Fitting a nanobody to a DUF2384 domain-containing protein

How does a binder cover a largely helical surface where oily side chains lie among charged ones? It has to shield the former from water without leaving the latter buried and unpaired. Here the target is a DUF2384 domain-containing protein from Pseudomonadota, and the binder is a 125-residue nanobody. All structures and effects on binding are computed, not measured.

Target sequence: MDLRWTAFAAICHEEFHRCAFPAELVAACGGHEDIAWATYFHLRGDALAWLSREVPALDGDTPESLLGADQADAVRHCLWSMPC

Starting binder: DVQLVESGGGLVQAGGSLRLSCAASGFTLDDDIMYWGRQAPGKGREWVSGINLTYNITAYASSVKGRFTISRDNAKNTLYLQMNNLKPEDTALYYCAKIEIDYRLRNYREAPDYWGQGTQVTVSS

Here is the predicted structure of the unmutated complex.
């Protein structure tokens, strides 16, 4: 894992204790904890809905479809580019 | 030009303390993420601690949590790592790094990071 992503995800993790559905979100992210932390950091209560949404930055794919297709890194790039 | 210069390393006995400094130039400690990494002999680089400078959110690797504290002094434009209760497994070259977060970039691998030459910490038993 790139240390730039690691540093970013670790910051997101510090906010993850605020999530009311942590196990559900990790499961929805295919077990990718770092992606769950970053998704919650940006989207908060909308995190679960976003994972099944067609996202223009992902060429209309859903994050969950890319996670299932071994393209987790595409989801990380999308989460990295989101404004804080 | 962005420059990062680490100092404060040395030889210390187990249980001892050191404070590392990372003197920054070319930017102010207001935005972005900075972090400390380390590289032990024969091992890959390991992330140790980071800070989101905008929101003042700090994070630590599990191996150092409770023993190390990241902090900053904006007046001195310096990042610190206070290392307490040092162990032989903390022996490594320690370096600080800055990640320039530019939301116009589409790929985090394209985000420039800057890092210094490092400062050696050696913990004897």

Numbering runs sequentially along each chain, not by an antibody scheme. All replacements are in the binder, whose recognition loops are CDR1, CDR2 and CDR3. Each trial modifies the baseline, the best design so far, and only improvements carry forward.

Problem: What does I99W+A111Y do to affinity for the target?

Solution: It lowers predicted affinity. In CDR3, W99 adds contact with target F8, while Y111 trades packing on target W80 for contacts with H77 and S81. Nearby, binder N107 and Y108 lose their hydrogen bonds to target H77 and D73, so the added bulk may unsettle the loop.

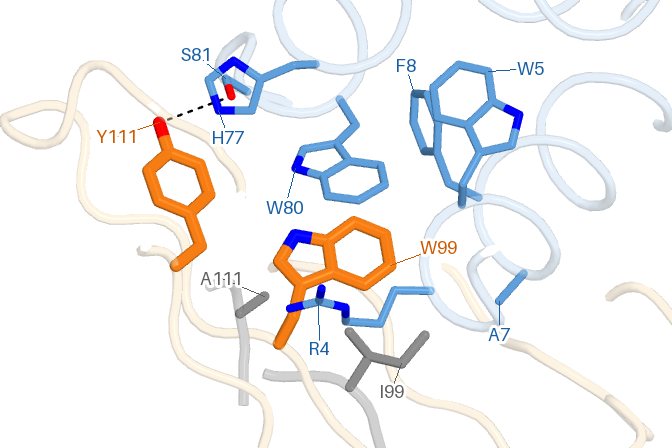
I99W+A111Y is shown near target R4, F8, H77, W80 and S81, with old side chains gray, new ones orange and target residues blue. Only one of the repeated predictions is pictured each time, with dashes for its possible hydrogen bonds; a bond that most other predictions lack is treated as absent in the text.

Problem: Is the binder worse than the baseline after G50T+N52S+Y108H+R109H?

Solution: No, it is predicted to bind about the same. In CDR2, T50 gains packing against target A7 and I11 as S52 withdraws from I11. CDR3 gives up the broad contacts of Y108 and the salt bridge from R109 to target D73. The new packing may offset these losses.

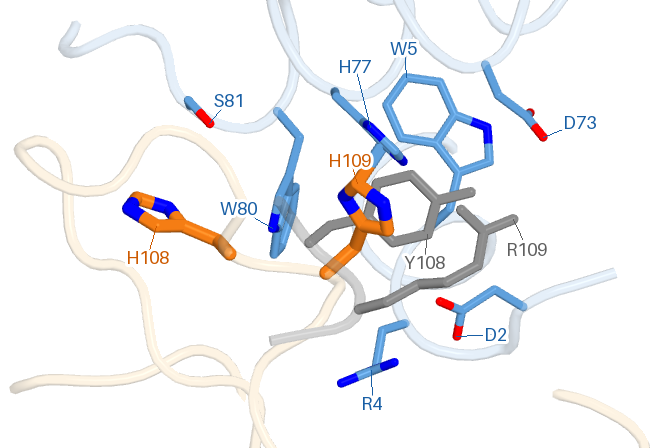
Y108H+R109H is shown near target D2, R4, D73 and W80.

Problem: Is D30N+I33L+Y55R+Y103P a help, a hindrance or neither?

Solution: Neither, by prediction. L33 in CDR1 keeps contact with target F8 and adds A7 and I11. R55 in CDR2 leaves target C84 for F41, bringing its positive charge near target R44. Binder positions 30 and 103 make little or no contact either way.

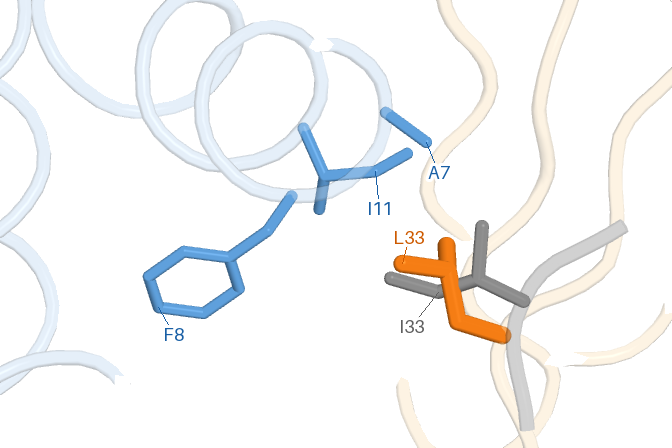
I33L is shown beside target A7, F8 and I11.

Problem: Does Y35R+Y108S compromise recognition of the target?

Solution: Yes, predicted recognition suffers severely, and the binder cannot be placed reliably. In the baseline, Y35 of CDR1 rests on target L3 and A7, while Y108 spans a patch including target W5, H77 and W80. A charged arginine plausibly suits the nonpolar L3 and A7 poorly, though the two replacements cannot be separated.

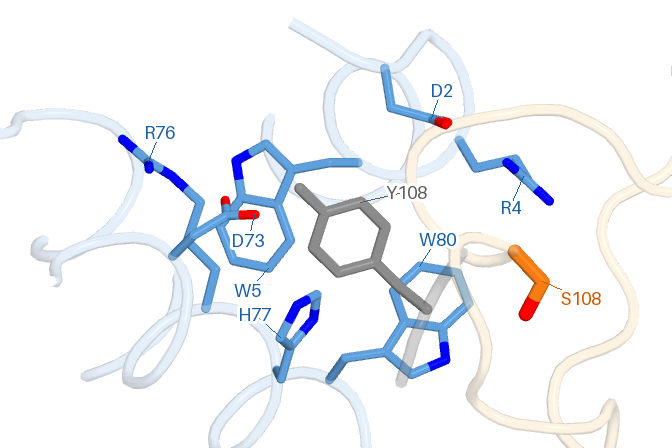
Y108S is laid onto the earlier design's pose near target W5, D73, H77 and W80.

Problem: Does I33V+Y35I+G50F+Y108N impair binding?

Solution: Yes, modelled binding is greatly impaired, with no trustworthy pose to inspect. The same two tyrosines are gone, and a large ring replaces a glycine beside target I11. Since an earlier variant tolerates losing Y108, suspicion falls on Y35, although crowding by F50 could also contribute.

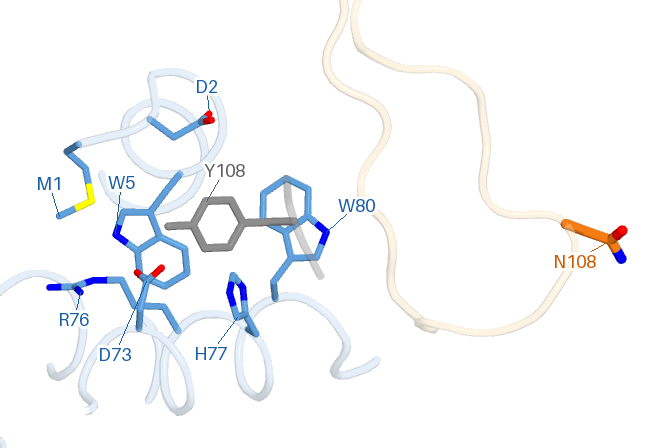
Y108N is laid onto the earlier design's pose near target D2, W5, R76 and W80.

Problem: Were the binder to carry Y108K+R109H, how would it fare?

Solution: It is expected to match the baseline. K108 finds no lasting partner, and H109 loses the salt bridge to target D73 but keeps its backbone hydrogen bond to target R4. The original side chains appear replaceable here despite their extensive contacts.

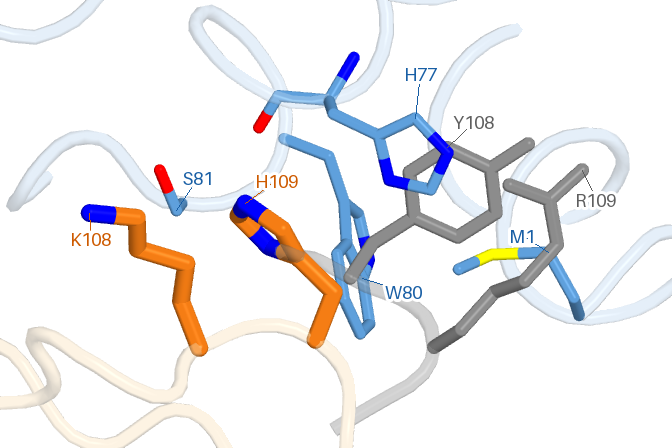
Y108K+R109H is shown near target H77, W80 and S81, with the old binder laid onto the new pose.

Problem: What does T58K+L105I do to affinity?

Solution: It raises predicted affinity, and both replacements enter the baseline. Position 58 in CDR2 still only grazes target E14, though lysine may attract that acid from a distance. I105 brushes target W80 and S81, and its CDR3 neighbour I101 gains packing on W80. These small shifts do not clearly explain the gain.

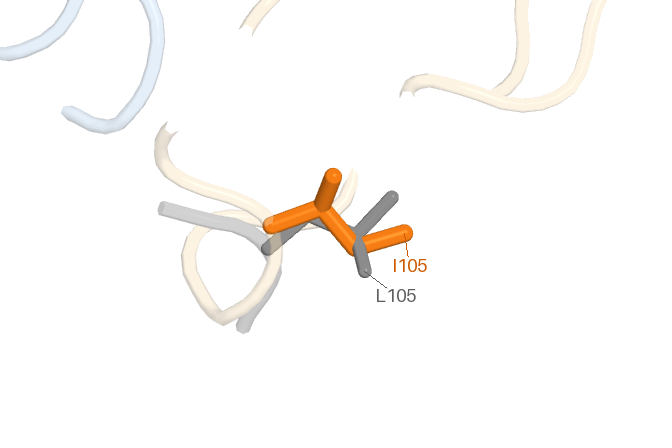
L105I is shown with no target residue close enough to draw.

Problem: Is the binder worse after I57W+R109Q+A111I+D113Y?

Solution: Yes, it is predicted to bind far worse, and no dependable pose emerges. In the baseline, I57 of CDR2 nestles among target I11, E14, E15 and F41, while the other three positions, in CDR3, all engage target R4. Larger side chains may overfill either site.

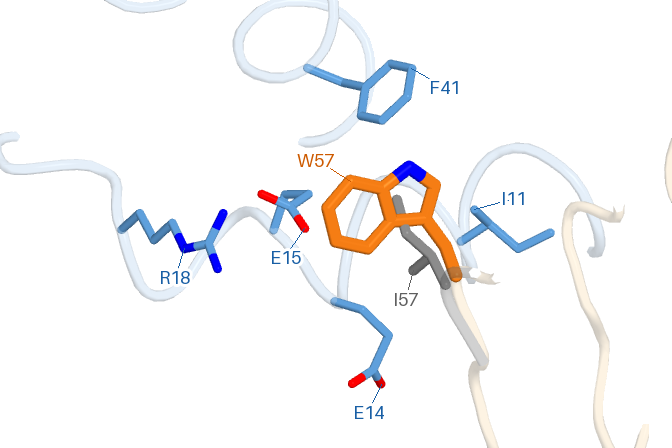
I57W is shown among target I11, E14, E15, R18 and F41.

Problem: What is the verdict on N52L+N107S: help, hindrance or neither?

Solution: A predicted help, and both join the baseline. L52 keeps the contact with target I11 but presents hydrocarbon in place of a polar amide, plausibly a better match. S107 adds a hydrogen bond to target H77, against which N107 only packs in the preceding baseline. Either or both could be responsible.

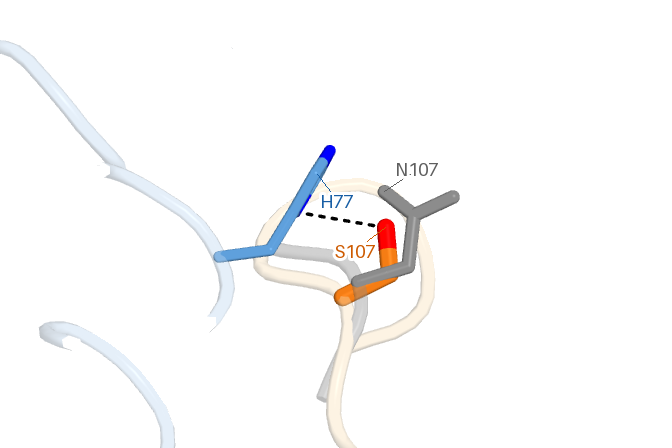
N107S is shown beside target H77.

Problem: Does L52W+I57F+K58Y+R109Y compromise recognition?

Solution: Yes, computed recognition falls sharply. W52 reaches beyond target I11 to F8, F41 and C84, but F57 loses target E14 and E15, and binder Y55 loses its hydrogen bond to target C84. The salt bridge to target D73 also goes. So many rings may crowd CDR2, and losing two positive charges may weaken attraction to the target's acids.

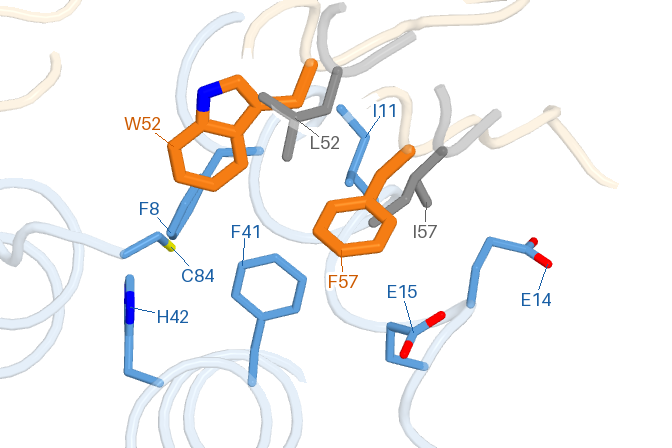
L52W+I57F is shown near target F8, I11, E14, F41 and C84.

Problem: Does Y55P+D113E impair binding?

Solution: Yes, predicted binding weakens. Proline gives up the tyrosine's packing on target C84 and its hydrogen bond to that residue's backbone, and binder I33 loses target I11. E113 lies against target R4 much as aspartate does. The proline, which also constrains the loop, is the likelier cause.

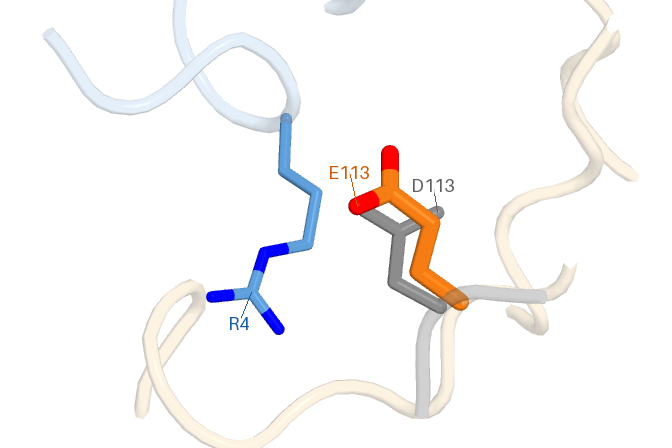
D113E is shown beside target R4.

Problem: How would a binder carrying S107H+D113W fare?

Solution: It is expected to do worse than the baseline. H107 preserves the hydrogen bond to target H77. W113 touches target L3 as well as R4, but binder Y35 loses its own contact with L3. That displacement, or the removal of an acid beside target R4, may be the cost.

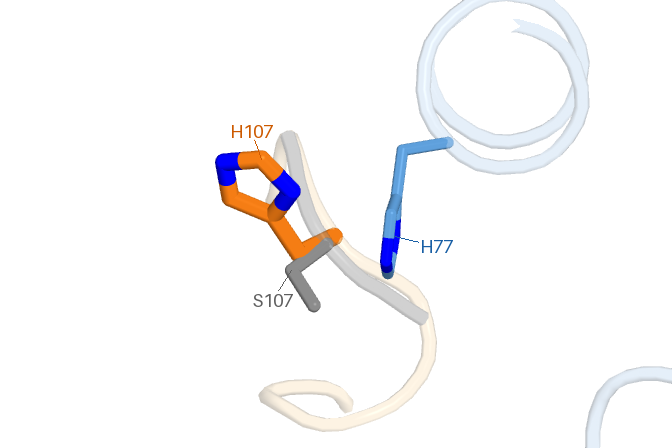
S107H is shown beside target H77.

Problem: What does Y103W+R106N do to affinity?

Solution: It lowers computed affinity. In CDR3, W103 reaches target P83, but N106 loses the arginine's packing and hydrogen bond at target A57. Binder I57 also leaves target F41, and S107 loses its hydrogen bond to target H77. The new contact at the rim seems not to repay these scattered losses.

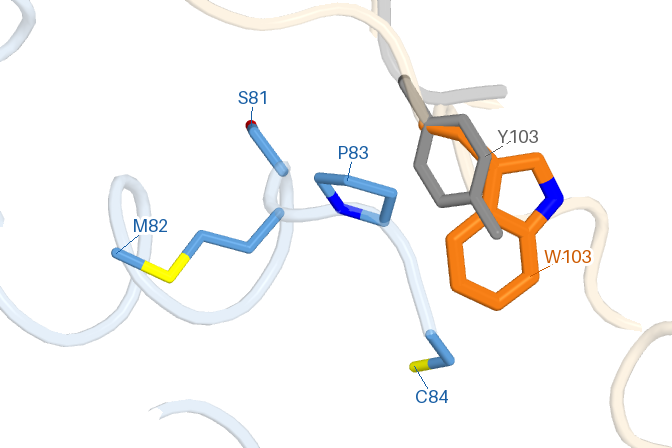
Y103W is shown near target S81, M82, P83 and C84.

Problem: Is the binder worse after I33L+I57M+I105L+Y108D?

Solution: Yes, it is predicted to bind worse. D108 and L105 make no lasting contact, S107 lets go of target H77, and M57 loses target E14. Because variants with histidine or lysine at 108 hold level, the missing tyrosine is an incomplete explanation. An acid may be unwelcome near target D2 and D73, or methionine may fit poorly.

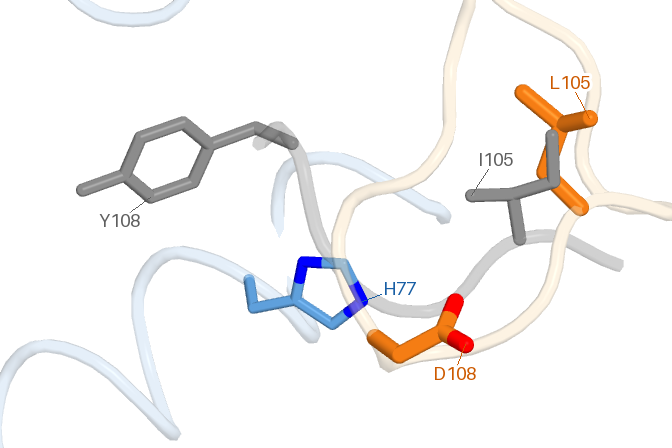
I105L+Y108D is shown near target H77, with the old binder laid onto the new pose.

Problem: Is Y55R+R106L a help, a hindrance or neither?

Solution: Neither, as computed. R55 retains a hydrogen bond to the backbone of target C84 despite approaching target R44, and binder L52 gains packing on C84. L106 abandons target A57, which suggests that this contact is dispensable.

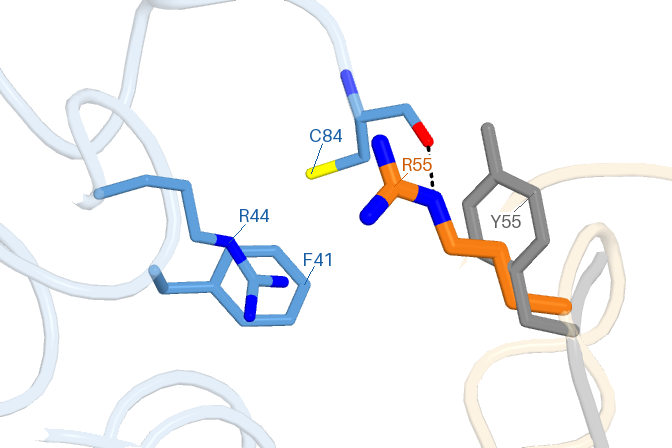
Y55R is shown near target F41, R44 and C84.

Problem: Does Y55R+Y103P+I105V+D113E compromise recognition?

Solution: No, predicted recognition improves, and all four enter the baseline. E113, one carbon longer than aspartate, now forms a salt bridge with target R4. R55 leans on target F41, close to the like-charged R44, while binder L52 picks up target C84. P103 and V105 stay peripheral. The salt bridge is an appealing explanation, but it does not form with Y55P+D113E, so context seems to matter.

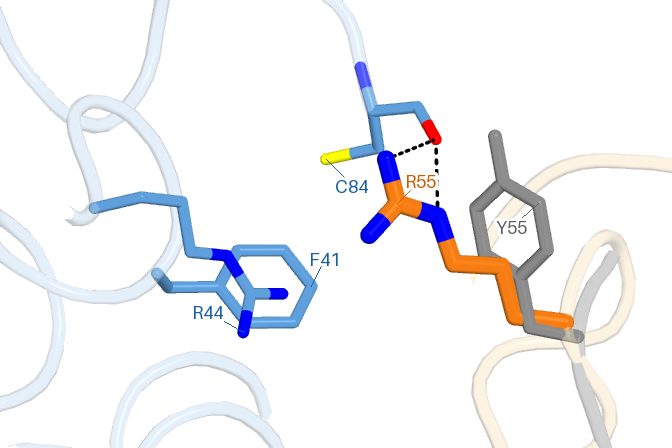
Y55R is shown with target F41, R44 and C84 around it.

Problem: Does I51H+R109N impair binding?

Solution: No, predicted binding is left intact, and the baseline stands. Position 51 in CDR2 only skims target I11 either way. N109 loses the salt bridge to target D73 and packing on H77, yet keeps the backbone hydrogen bond to target R4, which needs no arginine side chain.

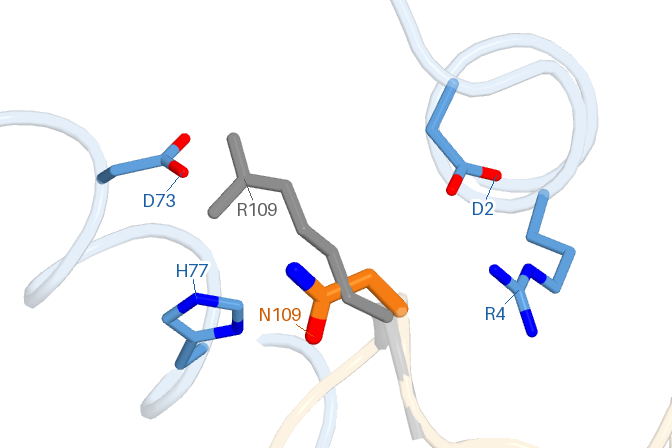
R109N is shown near target D2, R4, D73 and H77.

The best design carries N52L+Y55R+T58K+Y103P+L105V+N107S+D113E relative to the start. It is predicted to bind far better than the starting binder, with moderate confidence in the modelled interface.

Final binder: DVQLVESGGGLVQAGGSLRLSCAASGFTLDDDIMYWGRQAPGKGREWVSGILLTRNIKAYASSVKGRFTISRDNAKNTLYLQMNNLKPEDTALYYCAKIEIDPRVRSYREAPEYWGQGTQVTVSS

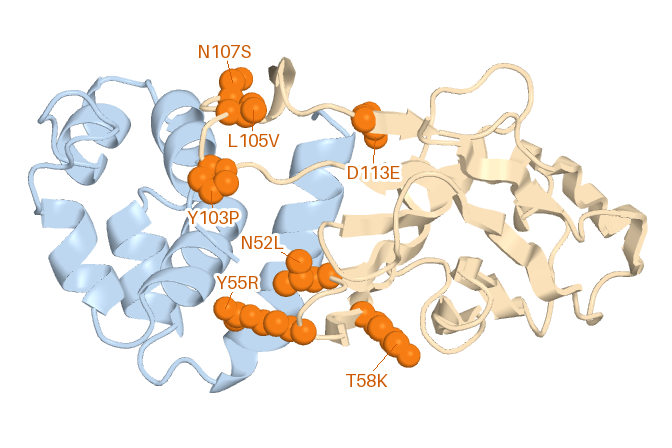
The final complex has the target in pale blue and the binder in pale orange, with side chains that differ from the start as orange spheres.

What does this target want from a binder? The predictions favor a nonpolar cover over target L3, A7, F8, A10, I11 and F41. The binder supplies it with aromatic Y35 and framework W47, medium-sized aliphatic I33, L52 and I57, and small A59. At the edge, framework K65 pairs with target E14.

Around target R4, H77 and W80, they favor packing from binder I99 and a small A111, backbone hydrogen bonds from positions 109 and 111, a compact hydrogen-bonding serine at 107, and an acid at 113 long enough to pair with R4. Binder Y108 and R109 make broad contacts, though some replacements there are tolerated.

The predictions disfavor combinations that replace binder Y35 or I57, put bulky side chains at 111 or 113, fill CDR2 with rings, or place proline at 55 or aspartate at 108. Every trial changes several residues, so each preference for a single position remains an inference.